# Editing an antibody Fv against a bacterial DUF520 family protein

The target is a bacterial DUF520 family protein: MQGLDQSMAKQIAADIRANAPKAKPQIQGDLVRVTSASKDELQKVISLLRESDYDTPLQFVNYR

The starting Fv, with its heavy chain (HC) and light chain (LC) each numbered sequentially: VH: EVQLVQSGAEVKKPGASVKVSCKASGFKSLISRYHWVRQRPGQGLEWIGWINQLTRRTMFDPKFQGKARITVDASISTAYLELSRLRSDDTAVYYCSRSNLAYWGQGTLVTVSS VL: AVVMTQTPLSLPVTLGQPASISCKSSQSLVDSNGVQAVNWFQQRPGQSPKRLIYLGSNRDSGVPDRFSGSGSGTDFTLKISRVEAEDLGVYYCWQDINKPGTFGQGTKLEIK

In silico complex, binder last:
Amino acid sequence: MQGLDQSMAKQIAADIRANAPKAKPQIQGDLVRVTSASKDELQKVISLLRESDYDTPLQFVNYR
Amino acid sequence: EVQLVQSGAEVKKPGASVKVSCKASGFKSLISRYHWVRQRPGQGLEWIGWINQLTRRTMFDPKFQGKARITVDASISTAYLELSRLRSDDTAVYYCSRSNLAYWGQGTLVTVSS
Amino acid sequence: AVVMTQTPLSLPVTLGQPASISCKSSQSLVDSNGVQAVNWFQQRPGQSPKRLIYLGSNRDSGVPDRFSGSGSGTDFTLKISRVEAEDLGVYYCWQDINKPGTFGQGTKLEIK
Repeated sequence: MQGLDQSMAKQIAADIRANAPKAKPQIQGDLVRVTSASKDELQKVISLLRESDYDTPLQFVNYR
Repeated sequence: EVQLVQSGAEVKKPGASVKVSCKASGFKSLISRYHWVRQRPGQGLEWIGWINQLTRRTMFDPKFQGKARITVDASISTAYLELSRLRSDDTAVYYCSRSNLAYWGQGTLVTVSS
Repeated sequence: AVVMTQTPLSLPVTLGQPASISCKSSQSLVDSNGVQAVNWFQQRPGQSPKRLIYLGSNRDSGVPDRFSGSGSGTDFTLKISRVEAEDLGVYYCWQDINKPGTFGQGTKLEIK
């Protein structure tokens, strides 16, 4: 099981901001938490992250 | 605008190798993979494998392991599919695709015949 | 390896009528986060494949709302509420929950 790499976390955050601007990525301990009021934006982020090679705990939160 | 442009058609003899290119433009993610997909005449889609341009990691369908090689040159945003020891049943259109198969190249016909 | 079985393999329809294509997998395509790892593709004659639906039920941009995806577990369905002439072609399901990803065999949508 691969843990979160700081350089990979920064790349993930940058890619999320570039591709899903209504989503907010945050590094919280050993996981990346992605929040958005838009369910469609969260689905786009999930689709993007399925193209990554990391095995990192992720949380997706749909709120305002 | 997002675009995938592949190299032109190839005609090869059995036993030869071929290298197909896929040039990407307009993509905003560095953690996106290049996928390769084959379609033999009159047949369905067969996933070959992917490469992650950032990590250079690859994955292949077992039937293409040892047959296919996928590489990337990030400086020119181009991925390559190389097929070795070609046989007549490798005759197919080869597609590249990105972003969880959301975007597709135009396809490259590879014909293997004596 | 995950096997994706599509039915039917050939689907004759009348224009304006609904069409439904089934895809069954040899194992669950729902991951631990509840994500449905199924995509649907359309390939018109002579063209590259085009993604219609991603992650089970999300329509890609520009895809008409007459296309919808549904299902869960091992059973997934692509529906076309009213078939139009431009919908002719072959439809594929694809999974990426367990690597390597795999396509179904295809369903050819034909008029009549």

All structures and changes in binding described here are computer predictions, with nothing measured at the bench.

## CDR-H1, CDR-L3 and neighbouring loops

What does HC S32A, in CDR-H1, do to the starting design?

The mutant is predicted to bind better, and it becomes the parent sequence. Serine and alanine both only graze target E51. Next door, HC I31 gains packing against target S52, while HC R33 loses its hydrogen bond to the S52 backbone. Removing the hydroxyl may help by letting the loop settle differently.

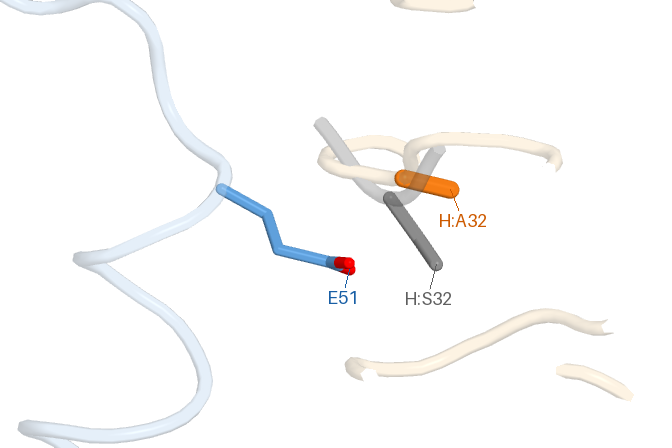
HC S32A is shown beside target E51, with the old side chain in gray, the new one in orange and the target in blue. The close-ups each come from a single predicted structure, whose polar contacts are dashed; some don't hold up in repeat predictions, and the text doesn't count them.

How does the design respond to HC L54I, LC V35Y and LC D96Y together?

It ranks far lower, so the parent sequence stays. Before the edits, HC L54 rests on target M8 and Q11, LC V35 lies against target I46 and R50, and LC D96 forms a salt bridge with R50. The mutant cannot be placed reliably on the target, so its contacts are unknown. Crowding by the tyrosines and loss of the charge are plausible causes, but no edit is isolated.

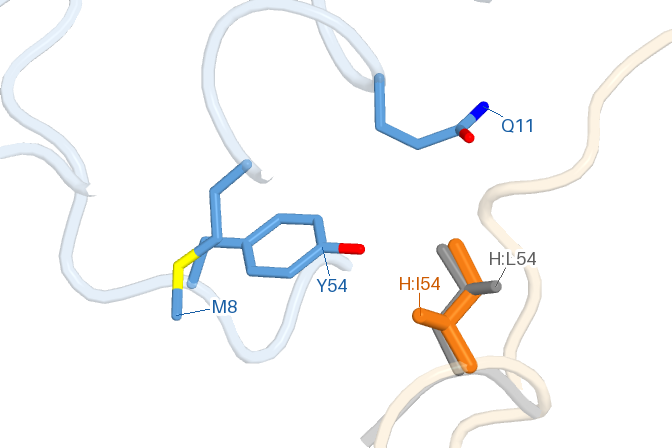
HC L54I is shown with target M8, Q11 and Y54.

What follows from LC P100L in CDR-L3?

This mutant ranks higher, and the edit is carried forward. Neither proline nor leucine keeps a lasting contact with the target, so the contacts do not explain the gain.

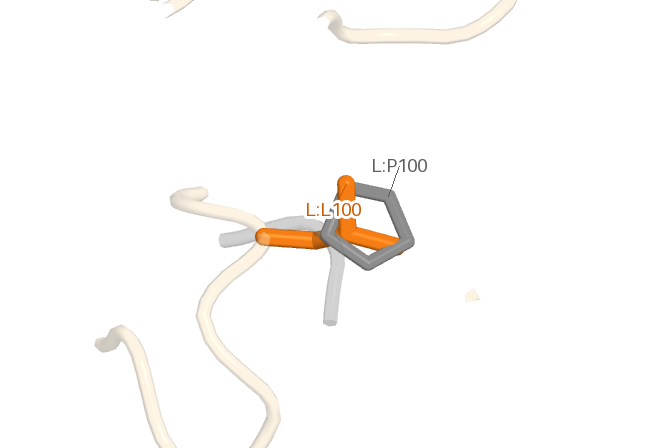
LC P100L is shown with no target residue near enough to draw.

How do HC S29T in CDR-H1 and HC A102E in CDR-H3 fare as a pair?

Predicted binding is better, and both join the parent sequence. HC S29 hydrogen-bonds to target D15 and packs against it. Threonine gives up that bond but packs against both D15 and N19, perhaps helped by its extra methyl group. HC position 102 makes no persistent contact before or after, though either edit could account for the gain.

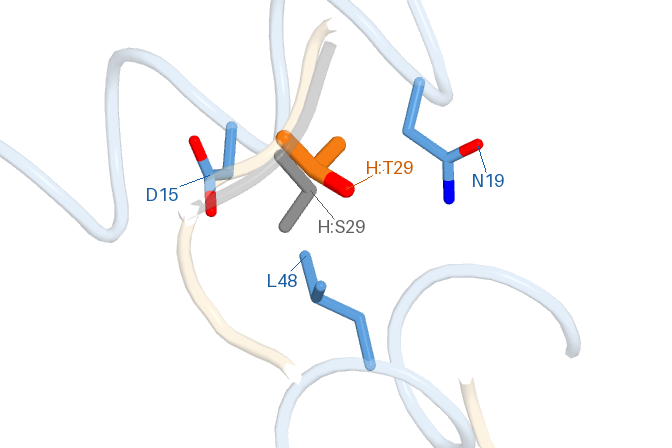
HC S29T appears with target D15, N19 and L48.

## The charges at target D53 and R50

What happens with HC R57K, which exchanges one positive side chain for another in CDR-H2?

The ranking is about the same, and arginine stays. HC R57 forms a salt bridge with target D53, which the lysine hardly reaches, and HC T55 also loses its hydrogen bond to D53. However, LC K99 now pairs with that aspartate, which may make up the difference.

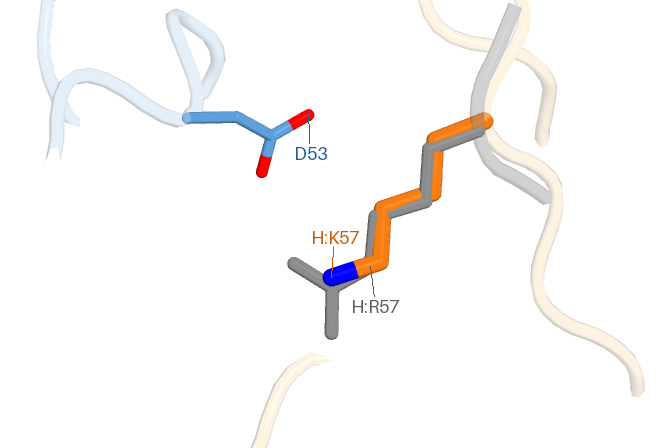
HC R57K is shown beside target D53.

What does LC D96Y do by itself?

The mutant is predicted to bind worse and is set aside. The CDR-L3 aspartate forms a salt bridge with target R50, whereas tyrosine only brushes it. Gains elsewhere, including LC Y54 against target K44 and LC L55 against Q43, do not appear to compensate. This single edit suggests that R50 is better served by a negative partner than by an aromatic ring.

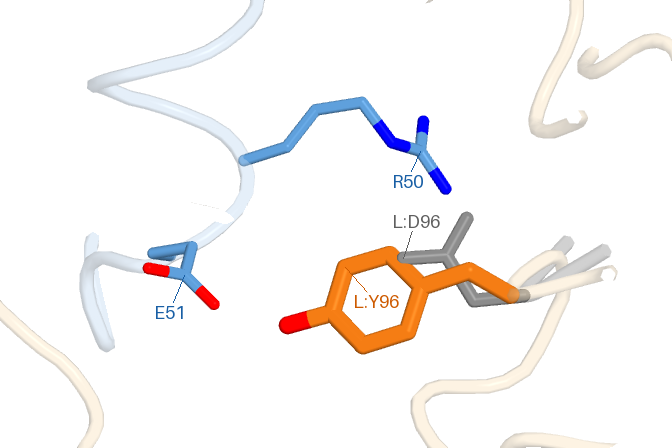
LC D96Y appears with target R50 and E51.

## The loops around target E51

Where does a mutant with HC L54N and HC N100H rank?

It ranks lower than the parent sequence, and neither edit is kept. In CDR-H2, the polar asparagine loses leucine's hydrophobic contact with target M8 and only skims target Y54. In CDR-H3, histidine preserves the hydrogen bonds to target S47 and E51 and adds packing on E51, but HC I31 comes away from target L48. Lost hydrophobic contact is a reasonable explanation, although the edits cannot be separated.

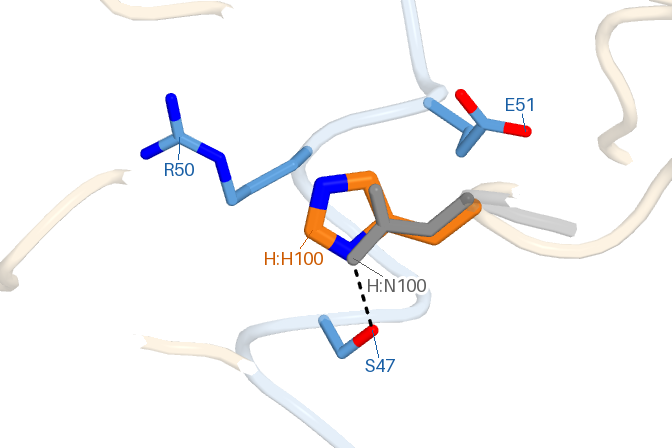
HC N100H is shown with target S47, R50 and E51.

What is the effect of HC S99G in CDR-H3?

Predicted binding is worse, so serine remains. Serine has only a faint contact with target E51, and glycine is similarly marginal at L48 and E51. The clearer shifts are in CDR-H1, where HC T29 trades its packing on target D15 and N19 for a hydrogen bond to D15, and HC L30 moves its packing from Q11 to D15. Glycine's flexibility may leave that neighbouring loop less well supported.

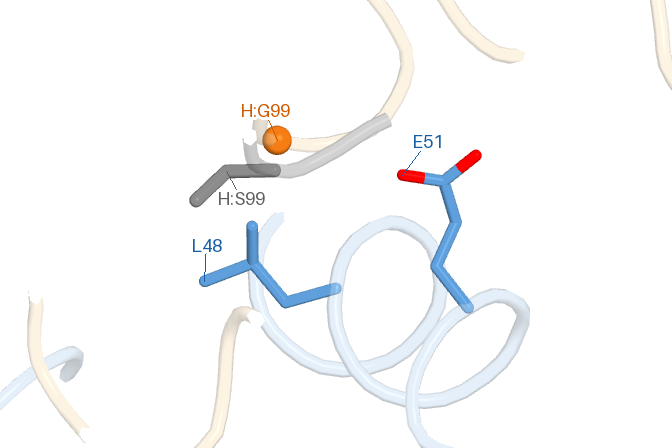
HC S99G appears with target L48 and E51.

How do the CDR-H1 edits HC L30T and HC R33N work out?

The mutant ranks lower and is dropped. Threonine replaces leucine's packing on target Q11 with a hydrogen bond. HC R33 spans from the backbone of target R50 to a salt bridge with D53, and the shorter, neutral asparagine reaches neither, contacting only E51. HC N52 also loses its hydrogen bond to D53. Losing arginine's length and charge seems the likelier cost, but it is not tested alone.

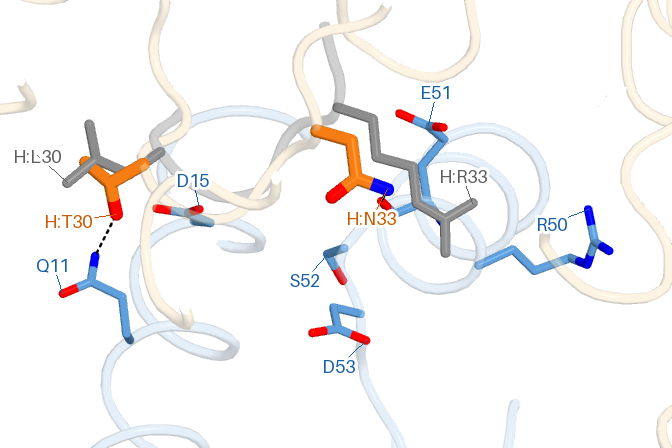
HC R33N and HC L30T are shown with target Q11, D15, R50, E51, S52 and D53.

What comes of combining HC H35N, HC N100H and LC L55D?

This combination is predicted to bind worse, leaving the parent sequence unchanged. Asparagine at HC 35 loses histidine's hydrogen bond to target E51. In CDR-L2, aspartate gives up leucine's packing on target I46 and S47 for a salt bridge with R50, to which HC H100 also hydrogen-bonds. LC V35 leaves I46 too. The added polar contacts may be a poor trade for the E51 bond and the hydrophobic cover over I46.

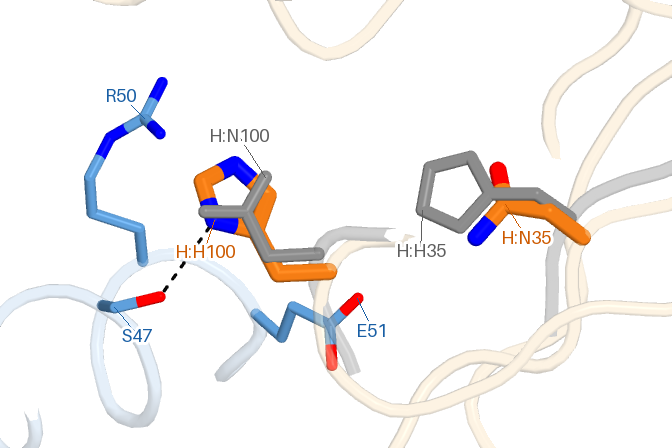
HC N100H and HC H35N appear with target S47, R50 and E51.

## The helix around target D15, and contacts beyond it

How does the design fare with HC T29L, HC R57L and LC L55P?

It ranks far lower, and none of the edits is kept. HC L29 extends to target L48, but HC I31 loses its own contact there. Leucine at HC 57 cannot form the salt bridge with target D53, although LC K99 steps in again. Proline at LC 55 leaves target I46 and S47 for R50. Since a similar change at D53 is tolerated with HC R57K, the disturbed packing may matter more.

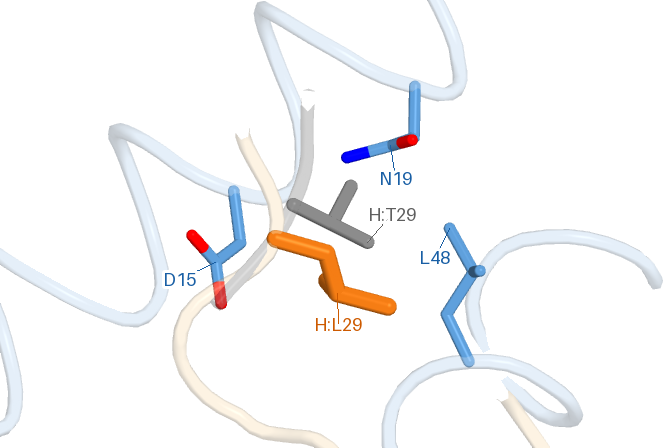
HC T29L is shown with target D15, N19 and L48.

What results from HC L30H together with HC S99I?

Predicted binding is essentially unchanged, and the parent sequence stays. Histidine keeps leucine's contacts and adds side-chain hydrogen bonds to target Q11 and D15, while the isoleucine backbone bonds to target E51. Against this, HC T29 loses its packing on D15 and N19, and HC N52 its bond to target D53. The gains and losses may cancel.

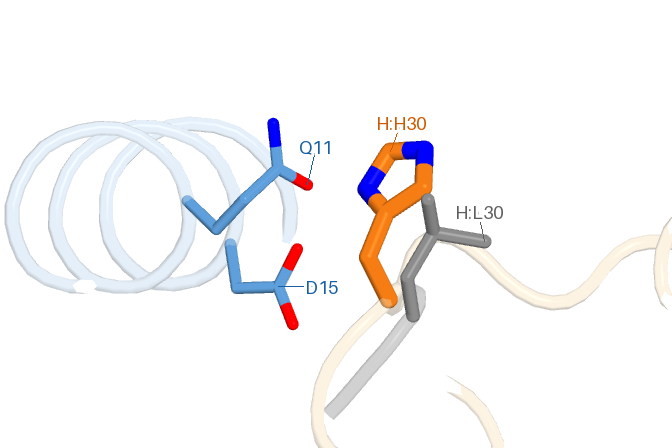
HC L30H appears with target Q11 and D15.

Where do HC L30Y, HC R57Y and LC Y54A leave the design?

It ranks lower, so all three are discarded. Tyrosine at HC 30 contacts target Q11 and D15 as leucine does. At HC 57 it loses the salt bridge with target D53, and alanine at LC 54 is too short to reproduce the ring's packing on target Q43 and S47. Hydrogen bonds from HC R33 and H35 to target E51 also disappear. The contacts cast more suspicion on the latter two edits.

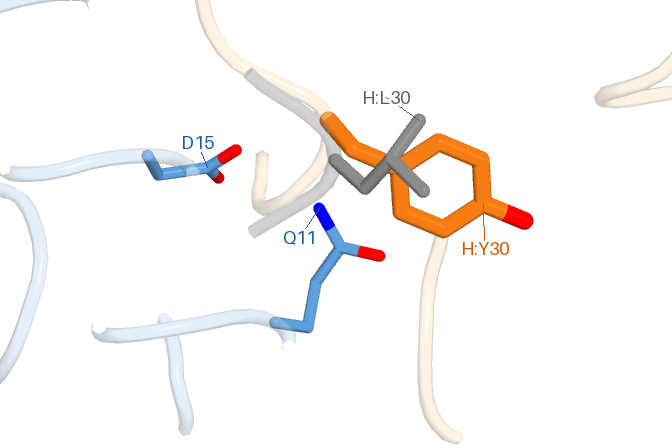
HC L30Y is shown with target Q11 and D15.

What happens when HC L30H and HC S99I are joined by HC A32D?

The mutant is predicted to bind better, and all three edits enter the parent sequence. HC H30 again hydrogen-bonds to target Q11 and D15, and the HC I99 backbone to E51. Where alanine hardly meets E51, aspartate packs against both L48 and E51. HC T29 also reaches L48, and HC R33 gains a salt bridge with E51 while releasing the R50 backbone.

Because the other two edits make little difference as a pair, A32D appears to tip the balance in their presence. It does so despite placing a negative charge near E51, a repulsion that the adjacent HC R33 may offset.

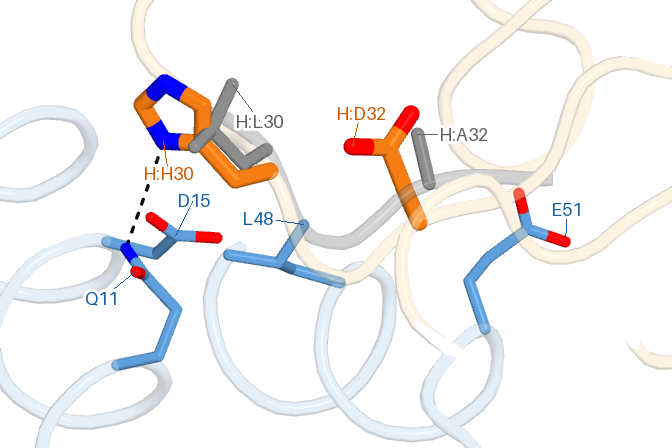
HC L30H and HC A32D appear with target Q11, D15, L48 and E51.

## The edges near target A18 and Q43

What does HC K28T do in CDR-H1?

The mutant ranks about level with the parent sequence, which keeps its lysine. That lysine lies against target A18, whereas threonine hydrogen-bonds to N19 through both side chain and backbone. HC D32 meanwhile loses its packing on target E51. Hydrogen bonds at an edge compete with water, which may explain why these bring no clear gain.

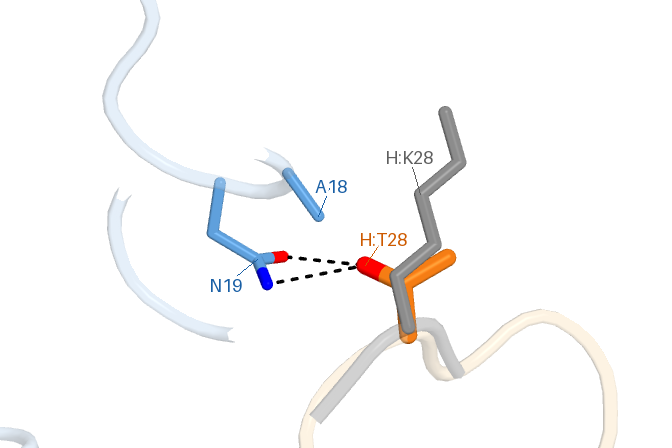
HC K28T is shown with target A18 and N19.

How does the framework edit LC Y54N turn out?

Predicted binding is worse, and tyrosine is retained. Its ring lies across target Q43, K44 and S47, while asparagine only just reaches Q43 and S47. Neighbouring LC L55 loses its packing on S47 as well. This stretch of helix seems to favor a broad side chain, which also fits the lower rank of the mutant containing LC Y54A.

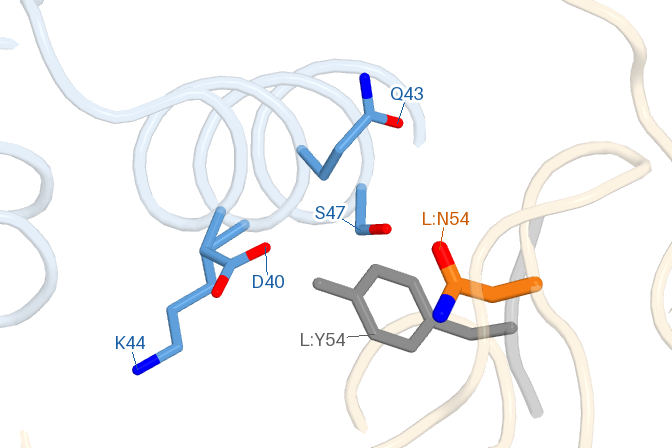
LC Y54N appears with target D40, Q43, K44 and S47.

What is the effect of HC K28N?

The ranking hardly moves, and the edit is not adopted. Asparagine keeps the packing on target A18 and adds hydrogen bonds to the A18 backbone and to N19. With lysine, threonine and asparagine all ranking alike, this position seems indifferent among the polar side chains tried.

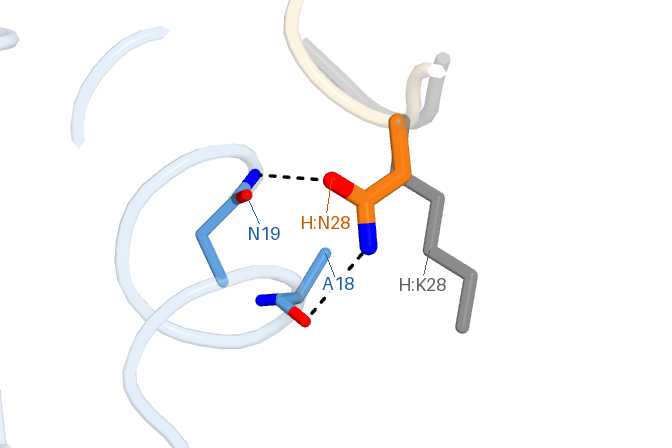
HC K28N is shown with target A18 and N19.

## What this target wants from a binder

The best design carries HC S29T, L30H, S32D (by way of alanine), S99I and A102E, along with LC P100L: VH: EVQLVQSGAEVKKPGASVKVSCKASGFKTHIDRYHWVRQRPGQGLEWIGWINQLTRRTMFDPKFQGKARITVDASISTAYLELSRLRSDDTAVYYCSRINLEYWGQGTLVTVSS VL: AVVMTQTPLSLPVTLGQPASISCKSSQSLVDSNGVQAVNWFQQRPGQSPKRLIYLGSNRDSGVPDRFSGSGSGTDFTLKISRVEAEDLGVYYCWQDINKLGTFGQGTKLEIK

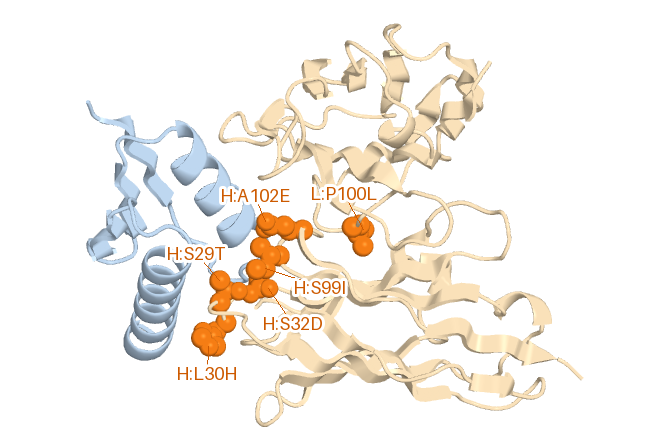
The whole final complex is shown with the target in pale blue, the binder in pale orange and the side chains that differ from the start as orange spheres.

This design ranks far higher than the start, although its modelled interface is only moderately certain.

The predictions favor charged and polar partners for target R50, E51 and D53. These are an acid at LC 96 for R50, a long positive side chain at HC 33 for E51 and D53, a hydrogen-bonding histidine at HC 35, and arginine or lysine at HC 57. Along the target helix from Q43 to S47, they favor a broad aromatic ring at LC 54 and hydrophobic side chains at LC 35 and 55. Leucine at HC 54 covers target M8. Single edits support LC D96 and LC Y54 most directly, while most other preferences are inferred from combined edits.

In CDR-H1, the unedited HC I31 supplies hydrophobic packing on target I12 and L48. Around it, the predictions favor threonine at HC 29, histidine at HC 30 and aspartate at HC 32, in the company of HC I99.

They weigh against removing the acid at LC 96, shortening HC R33, placing glycine at HC 99, or exchanging the packing leucines and tyrosine for small or polar residues. Extra hydrogen bonds at HC 28 bring no clear predicted benefit.